Q: What chemical problem does this site pose for a binder?

A: The target, a coil containing protein from unclassified Caudoviricetes, offers helices on which greasy side chains lie among charged ones. A binder must cover the former without stranding the latter. Every structure and outcome here is a model's prediction, plausible but untested.

Q: The target sequence is: MSNEMTVKQATSLIQEKKAQVARMTSIFRAAKDDLALVQAATNSMIESGEIDLDAMEAIHNKAEQLKEVFAQITLETSMD

The starting nanobody is: EVQLVESGGGLVQAGGSLRLSCVASGITISGQFVAWYRQPPGNERDWVATIISKYTVYADSVKGRFTVSRDNAKNTLYLQMNSLEPEDTATYYCWDSDNQIWGQGTLVTVSS

This is the structural model for those sequences.
Amino acid sequence: MSNEMTVKQATSLIQEKKAQVARMTSIFRAAKDDLALVQAATNSMIESGEIDLDAMEAIHNKAEQLKEVFAQITLETSMD
Amino acid sequence: EVQLVESGGGLVQAGGSLRLSCVASGITISGQFVAWYRQPPGNERDWVATIISKYTVYADSVKGRFTVSRDNAKNTLYLQMNSLEPEDTATYYCWDSDNQIWGQGTLVTVSS
Repeated sequence: MSNEMTVKQATSLIQEKKAQVARMTSIFRAAKDDLALVQAATNSMIESGEIDLDAMEAIHNKAEQLKEVFAQITLETSMD
Repeated sequence: EVQLVESGGGLVQAGGSLRLSCVASGITISGQFVAWYRQPPGNERDWVATIISKYTVYADSVKGRFTVSRDNAKNTLYLQMNSLEPEDTATYYCWDSDNQIWGQGTLVTVSS
């Protein structure tokens, strides 16, 4: 069996990869904004000496979400 | 079903004020990263402000004029816009970063 791809198959794969990159780019841009807020909130808690447990829980959940994003990206890129 | 619905937009004179609302359903926004964005006519969507708990970050262009607040009992995010300028004319969108959900937007027009 030939490993050669048809032009149609290659075009479809390229469009899938473009869509994947666009999704990842959007996720990274949103994550950058969220991390800026995390930094501001943690700096404020450090300066005041007060801890906001609701904010800490939200930050923890965001960190778990980002870990899942990295795991998905690693899986998708390693399979290529 | 998860929804964000913005309201409160309209026509206002330069120097005036408006308060926008973003009502969430199907999710609870009090523990999430929620943001306001705006899209001026014919331009790309710009970040305005982000809130988590009581902590907020503002774009330089709106700092000191806009205030984000939240009413957890109503599951609603607010944007208080003061000292409005014609450059603030845009469709304003609520964004829930954790669920990746946009609202439909509300139009604000600031006349000179």

Numbering runs sequentially along each chain, not by an antibody scheme. Each round alters the template, the best nanobody so far. How would binding shift with Phe33Leu, in CDR1?

A: It would likely weaken. The binder's Phe33 rests against target Asp34, Leu37, Val38, Ala58 and Lys62, while the leucine variant has no reliable pose. A smaller, branched side chain probably cannot fill that space.

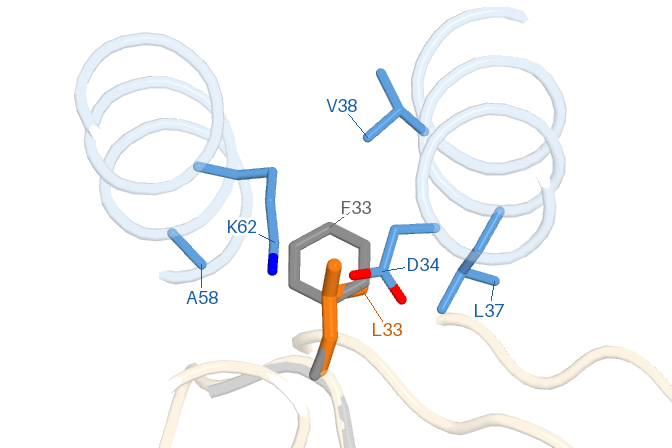
Phe33Leu overlaid on the template's pose near target Leu37, Val38 and Ala58, with the old side chain gray, the new orange and target residues blue. Here and below, any dashes link polar atoms that lie close in one sampled model; the text goes by what most predictions agree on, which may be fewer bonds.

Q: Is binding preserved with Tyr55Gly, in CDR2?

A: No, it is predicted to fall. The tyrosine covers target Ala41, Ser44, Met45, Asp52 and Ala55. Glycine removes that cover and may loosen the loop, and the model cannot place the variant with confidence.

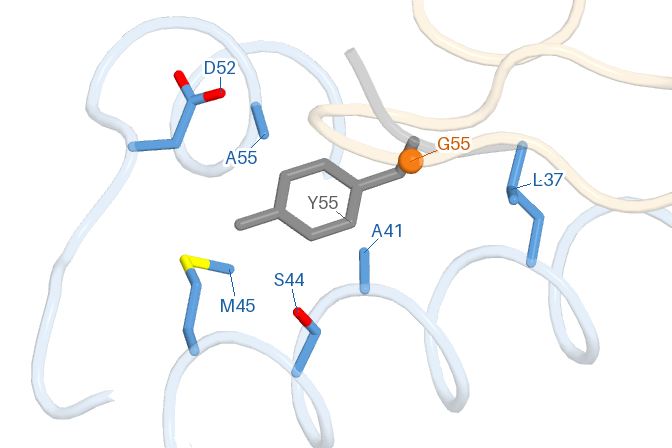
Tyr55Gly overlaid on the template's pose near target Ala41, Ser44 and Met45.

Q: Would Ile51Val, also in CDR2, be worth keeping?

A: Not especially; predicted binding barely changes. Both residues only graze target Leu37, so trimming one carbon costs little. The template stands.

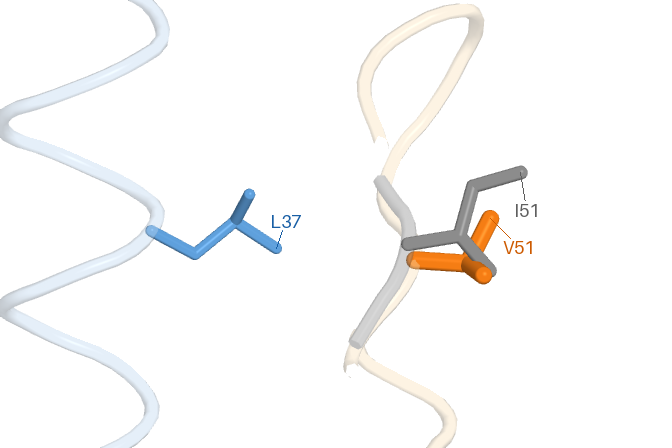
Ile51Val beside target Leu37.

Q: Does Gln100Phe, in CDR3, leave binding better or worse?

A: Better, by prediction, and this becomes the template. Glutamine has no lasting contact, whereas the ring lies against target Ile27 and Gln65. The binder's Trp95 also reaches target Ala30, and its Ser97 gains backbone hydrogen bonds to Lys62 and Gln65, suggesting that the whole loop seats more snugly.

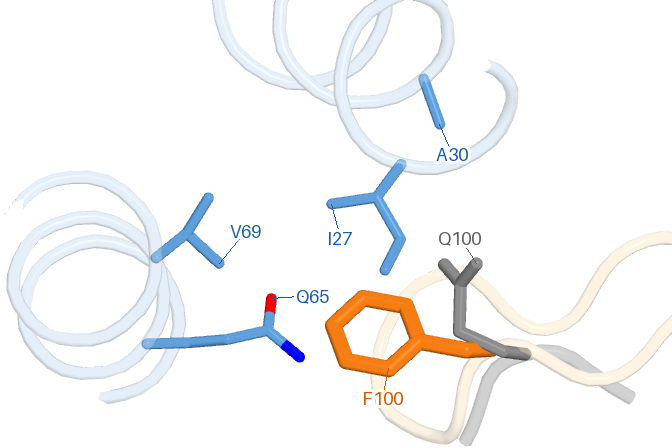
Gln100Phe with target Ile27, Ala30, Gln65 and Val69.

Q: What would Val57Arg, in CDR2, do to binding?

A: It would probably strengthen it, so Arg57 is carried forward. Valine touches only target Leu37; arginine adds Ala36, although the binder's Tyr55 loses Met45. No salt bridge appears, so the gain may come from the long hydrocarbon stem lying along the helix.

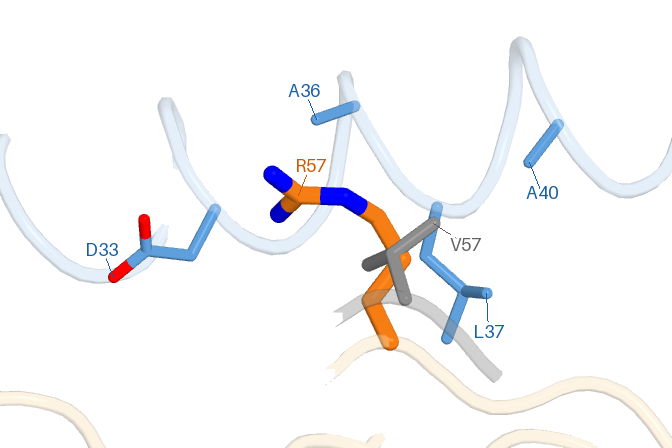
Val57Arg with target Asp33, Ala36, Leu37 and Ala40.

Q: Does binding survive Asp98Asn, in CDR3?

A: It is predicted to be reduced. Aspartate makes a salt bridge with target Lys62 and a backbone hydrogen bond to Gln65. Asparagine, similar in shape but neutral, merely brushes them, and the binder's Trp95 leaves Ala30. New contacts with target Asn61 and Asp54 apparently do not compensate.

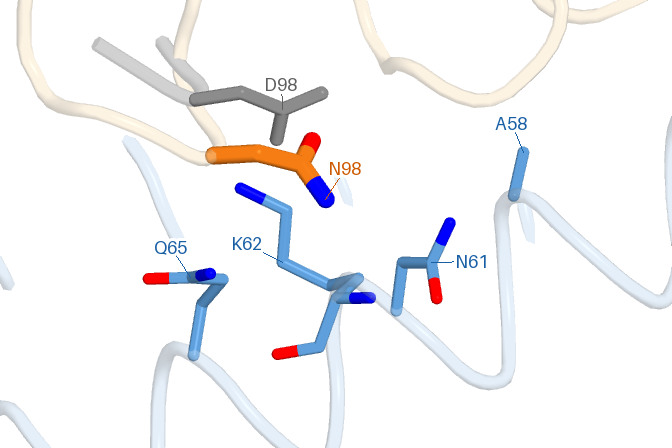
Asp98Asn with target Ala58, Asn61, Lys62 and Gln65.

Q: Would Asp98Leu be worth adopting?

A: No, predicted binding declines. Leucine keeps the backbone bond to target Gln65 and leans on Asn61, but gives up the salt bridge. The binder's Tyr37 and Trp47 also lose target Asp33. Both neutral replacements fare worse, which suggests that the charge matters.

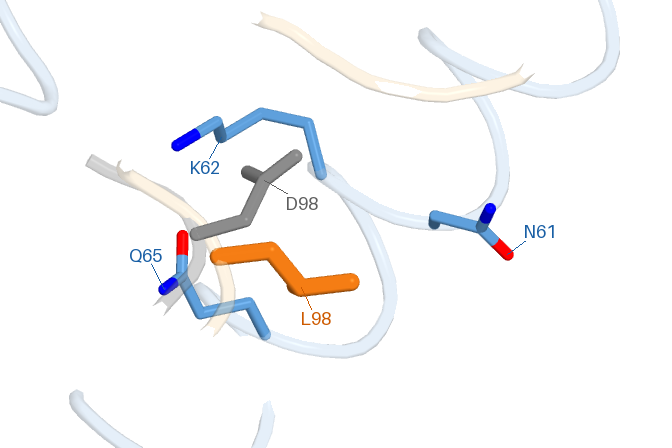
Asp98Leu with target Asn61, Lys62 and Gln65.

Q: Is the binder better or worse off with Phe33His?

A: Far worse, in the model. Phenylalanine's contacts now include target Ile59 as well as Leu37 and Val38, while histidine yields no dependable pose. Its smaller, polar ring is probably costly to bury among these greasy side chains.

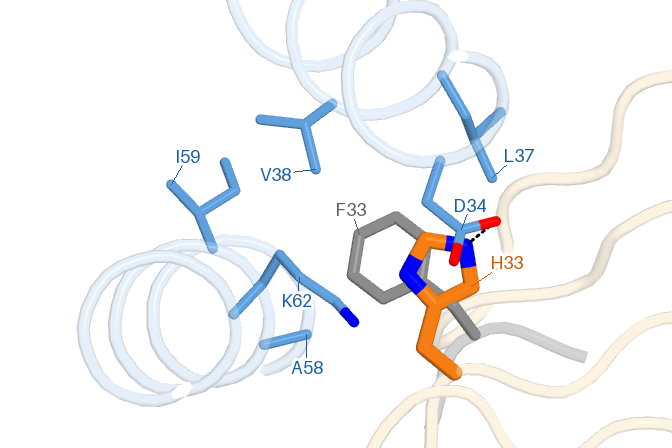
Phe33His with target Leu37, Val38, Ala58 and Ile59.

Q: How would binding respond to Lys54Asn, in CDR2?

A: It would probably not shift. Lysine and asparagine both barely reach target Asp52, so no salt bridge is sacrificed. The binder's Arg57 gains target Ala40 while its Tyr55 loses Ser44. Lys54 stays.

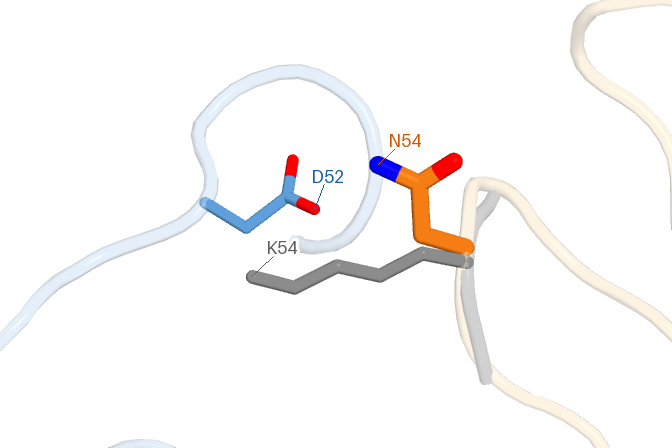
Lys54Asn beside target Asp52.

Q: Is binding maintained with Ile51Trp?

A: No, the model has it reduced. Tryptophan, like isoleucine, hardly touches target Leu37, and neighboring binder residues even gain contacts, so the interface does not explain the loss. The bulky ring may strain the nanobody's own packing.

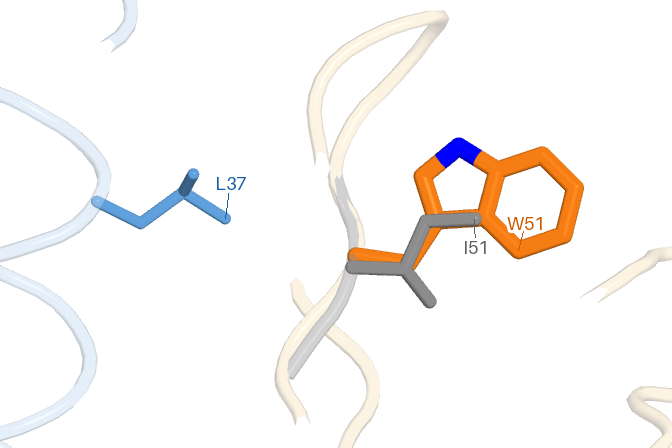
Ile51Trp beside target Leu37.

Q: Would Arg57Ala be worth taking on?

A: No, binding is expected to decline. Alanine keeps target Leu37 but loses Ala36, despite a new backbone hydrogen bond between the binder's Arg45 and target Arg29. Valine and alanine both trail arginine, consistent with a need for reach.

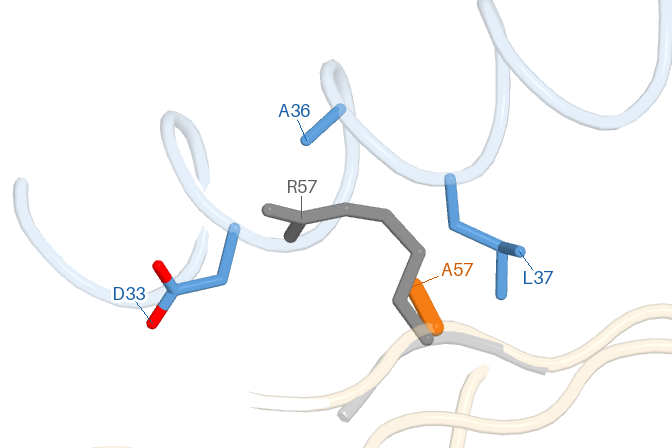
Arg57Ala with target Asp33, Ala36 and Leu37.

Q: Does Phe100His leave binding better or worse?

A: Neither; predicted binding looks about equal. Phenylalanine now touches target Ile27, Gln65 and Val69. Histidine keeps Ile27, drops Val69 and hydrogen-bonds to Gln65, while the binder's Ser97 loses its backbone bond there. The trade seems even, and Phe100 remains.

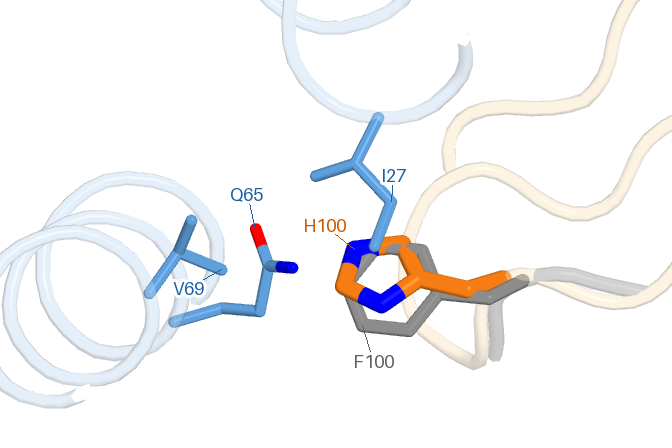
Phe100His with target Ile27, Gln65 and Val69.

Q: How would binding shift with Phe33Ile, Thr50Ser and Ser97Arg together?

A: It would likely weaken sharply, and no credible pose emerges. The template has Phe33 on the greasy patch, Thr50 against target Leu37 and Ser97 hydrogen-bonded to target Asp34. Lost packing or a crowding arginine could be responsible, but the effects cannot be separated.

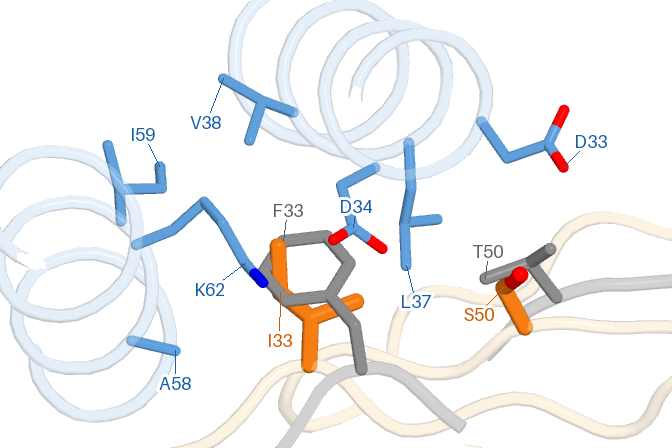
Phe33Ile and Thr50Ser with target Asp34, Leu37, Val38 and Ile59.

Q: Is binding preserved with Ser30Arg, Ile52Val and Phe100Arg?

A: Yes, essentially preserved in the prediction, so the template stands. In CDR1, Arg30 forms a salt bridge with target Asp54 where serine had no steady partner. In CDR2, Val52 keeps target Leu37 but loses Ala58. Arg100 gives up the ring's packing and only skims Gln65 and Val69. Gains and losses may cancel.

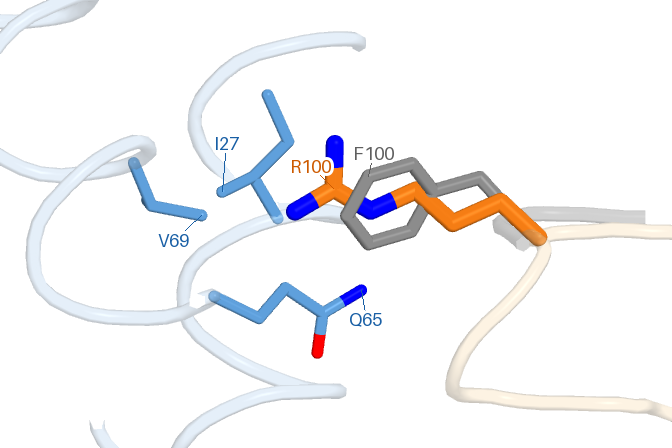
Phe100Arg with target Ile27, Gln65 and Val69.

Q: Would the CDR2 set Ile52Val, Ser53Asp and Thr56Ala be worth keeping?

A: Yes, predicted binding improves, and all three enter the template. Val52 again loses target Ala58, and Ala56, like threonine, scarcely meets Leu37. Asp53 gives up serine's hydrogen bond to target Asp52 and sits near both Asp52 and Asp54, which should repel it. However, the binder's Lys54 now forms a salt bridge with target Asp52, its Arg57 reaches Ala40, and its Arg45 gains a backbone bond to Arg29. These may outweigh the repulsion, but no single substitution can be credited.

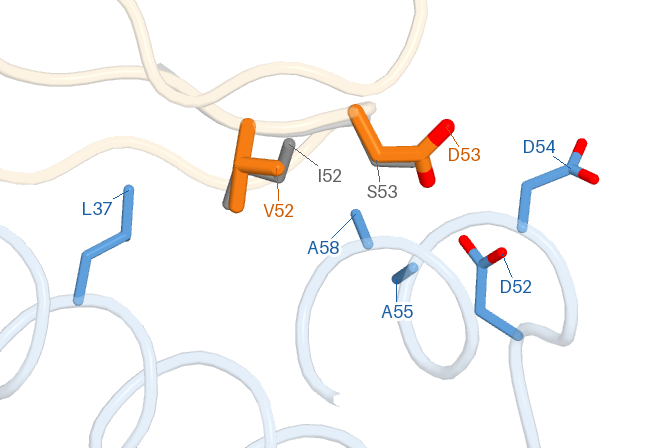
Ser53Asp and Ile52Val with target Leu37, Asp52, Asp54 and Ala58.

Q: With Phe33Leu on this template, does the nanobody hold the target better or worse?

A: Far worse, by prediction. The template's ring still sits against target Leu37, Val38 and Ala58, and leucine again leaves the pose uncertain. The changes elsewhere do not seem to make the ring dispensable.

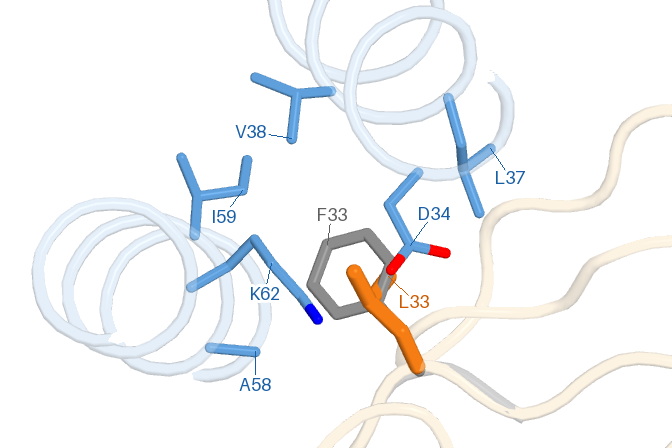
Phe33Leu overlaid on the template's pose near target Leu37, Val38 and Ile59.

Q: What would Thr50His, Arg57Glu and Asp98Tyr do together?

A: They would likely weaken binding greatly, with no trustworthy pose. Histidine may crowd target Leu37, glutamate puts an acid near target Asp33 where arginine lay along the helix, and tyrosine cannot form the salt bridge to Lys62. Any of these could contribute.

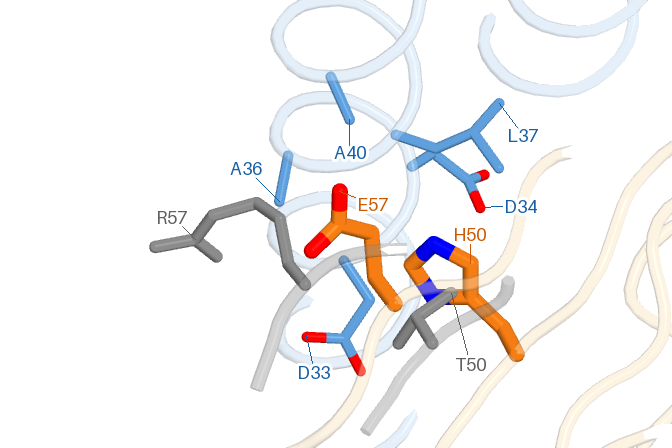
Arg57Glu and Thr50His with target Asp33, Ala36, Leu37 and Ala40.

Q: Is binding preserved with Gln32His, in CDR1?

A: Preserved and improved, according to the model, so His32 is kept. Neither residue has a steady target contact, which leaves the gain unexplained. An indirect effect on the loop bearing the binder's Phe33 is conceivable.

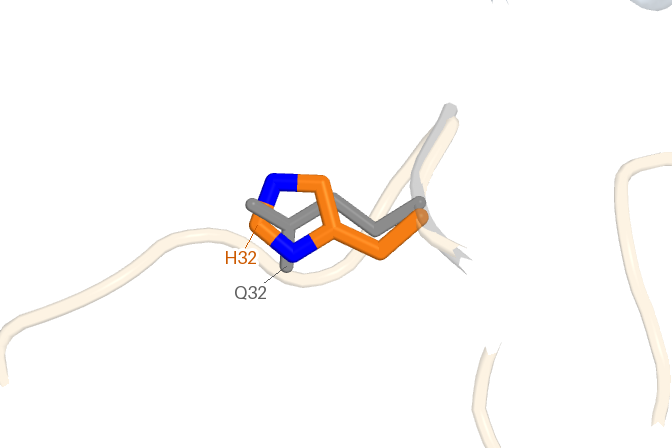
Gln32His, with no target residue close enough to draw.

Q: Would Phe100Trp be worth adopting?

A: Not especially; computed binding hardly moves. Tryptophan touches the same target Ile27, Gln65 and Val69 as phenylalanine, so its extra bulk seems to add nothing. Phe100 stays.

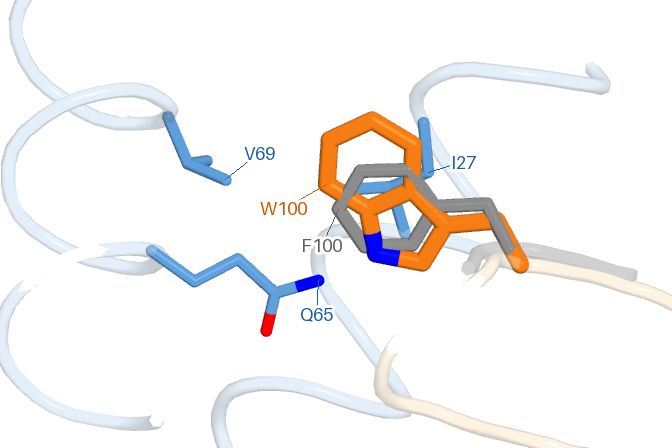
Phe100Trp with target Ile27, Gln65 and Val69.

Q: Which design is best overall?

A: The one carrying Gln32His, Ile52Val, Ser53Asp, Thr56Ala, Val57Arg and Gln100Phe. It is predicted to bind far better than the start, with a confidently modelled interface.

Its sequence is: EVQLVESGGGLVQAGGSLRLSCVASGITISGHFVAWYRQPPGNERDWVATIVDKYARYADSVKGRFTVSRDNAKNTLYLQMNSLEPEDTATYYCWDSDNFIWGQGTLVTVSS

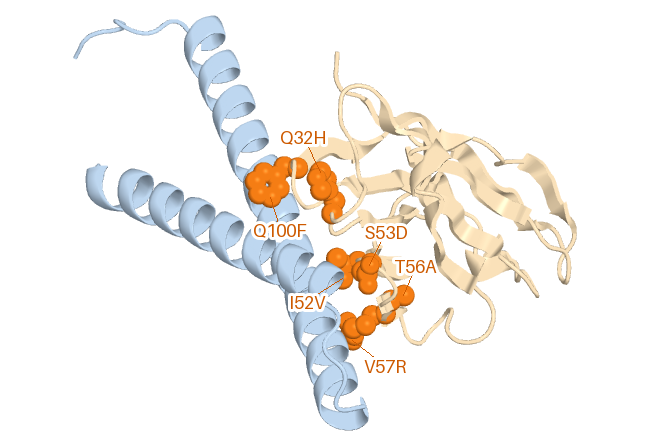
The final complex, with the target pale blue, the binder pale orange and side chains that differ from the start as orange spheres.

Q: So what does this target want from a binder?

A: The predictions favor phenylalanine at binder position 33, against target Leu37, Val38, Ala58 and Ile59, and tyrosine at 55, over target Ala41, Ser44 and Met45. They favor arginine's long side chain at 57, along target Ala36 to Ala40, and aspartate at 98, paired with target Lys62. Position 100 does well with a ring against target Ile27, and phenylalanine, histidine and tryptophan serve about equally.

Hydrogen bonds from the binder's Tyr37 and Ser97 to target Asp33 and Asp34 accompany this core, though neither position is tested alone. His32 is favored for unclear reasons, and Val52, Asp53 and Ala56 only as a set. The predictions argue against a smaller or more polar residue at binder position 33, glycine at 55, short side chains at 57, loss of the charge at 98 and tryptophan's bulk at 51.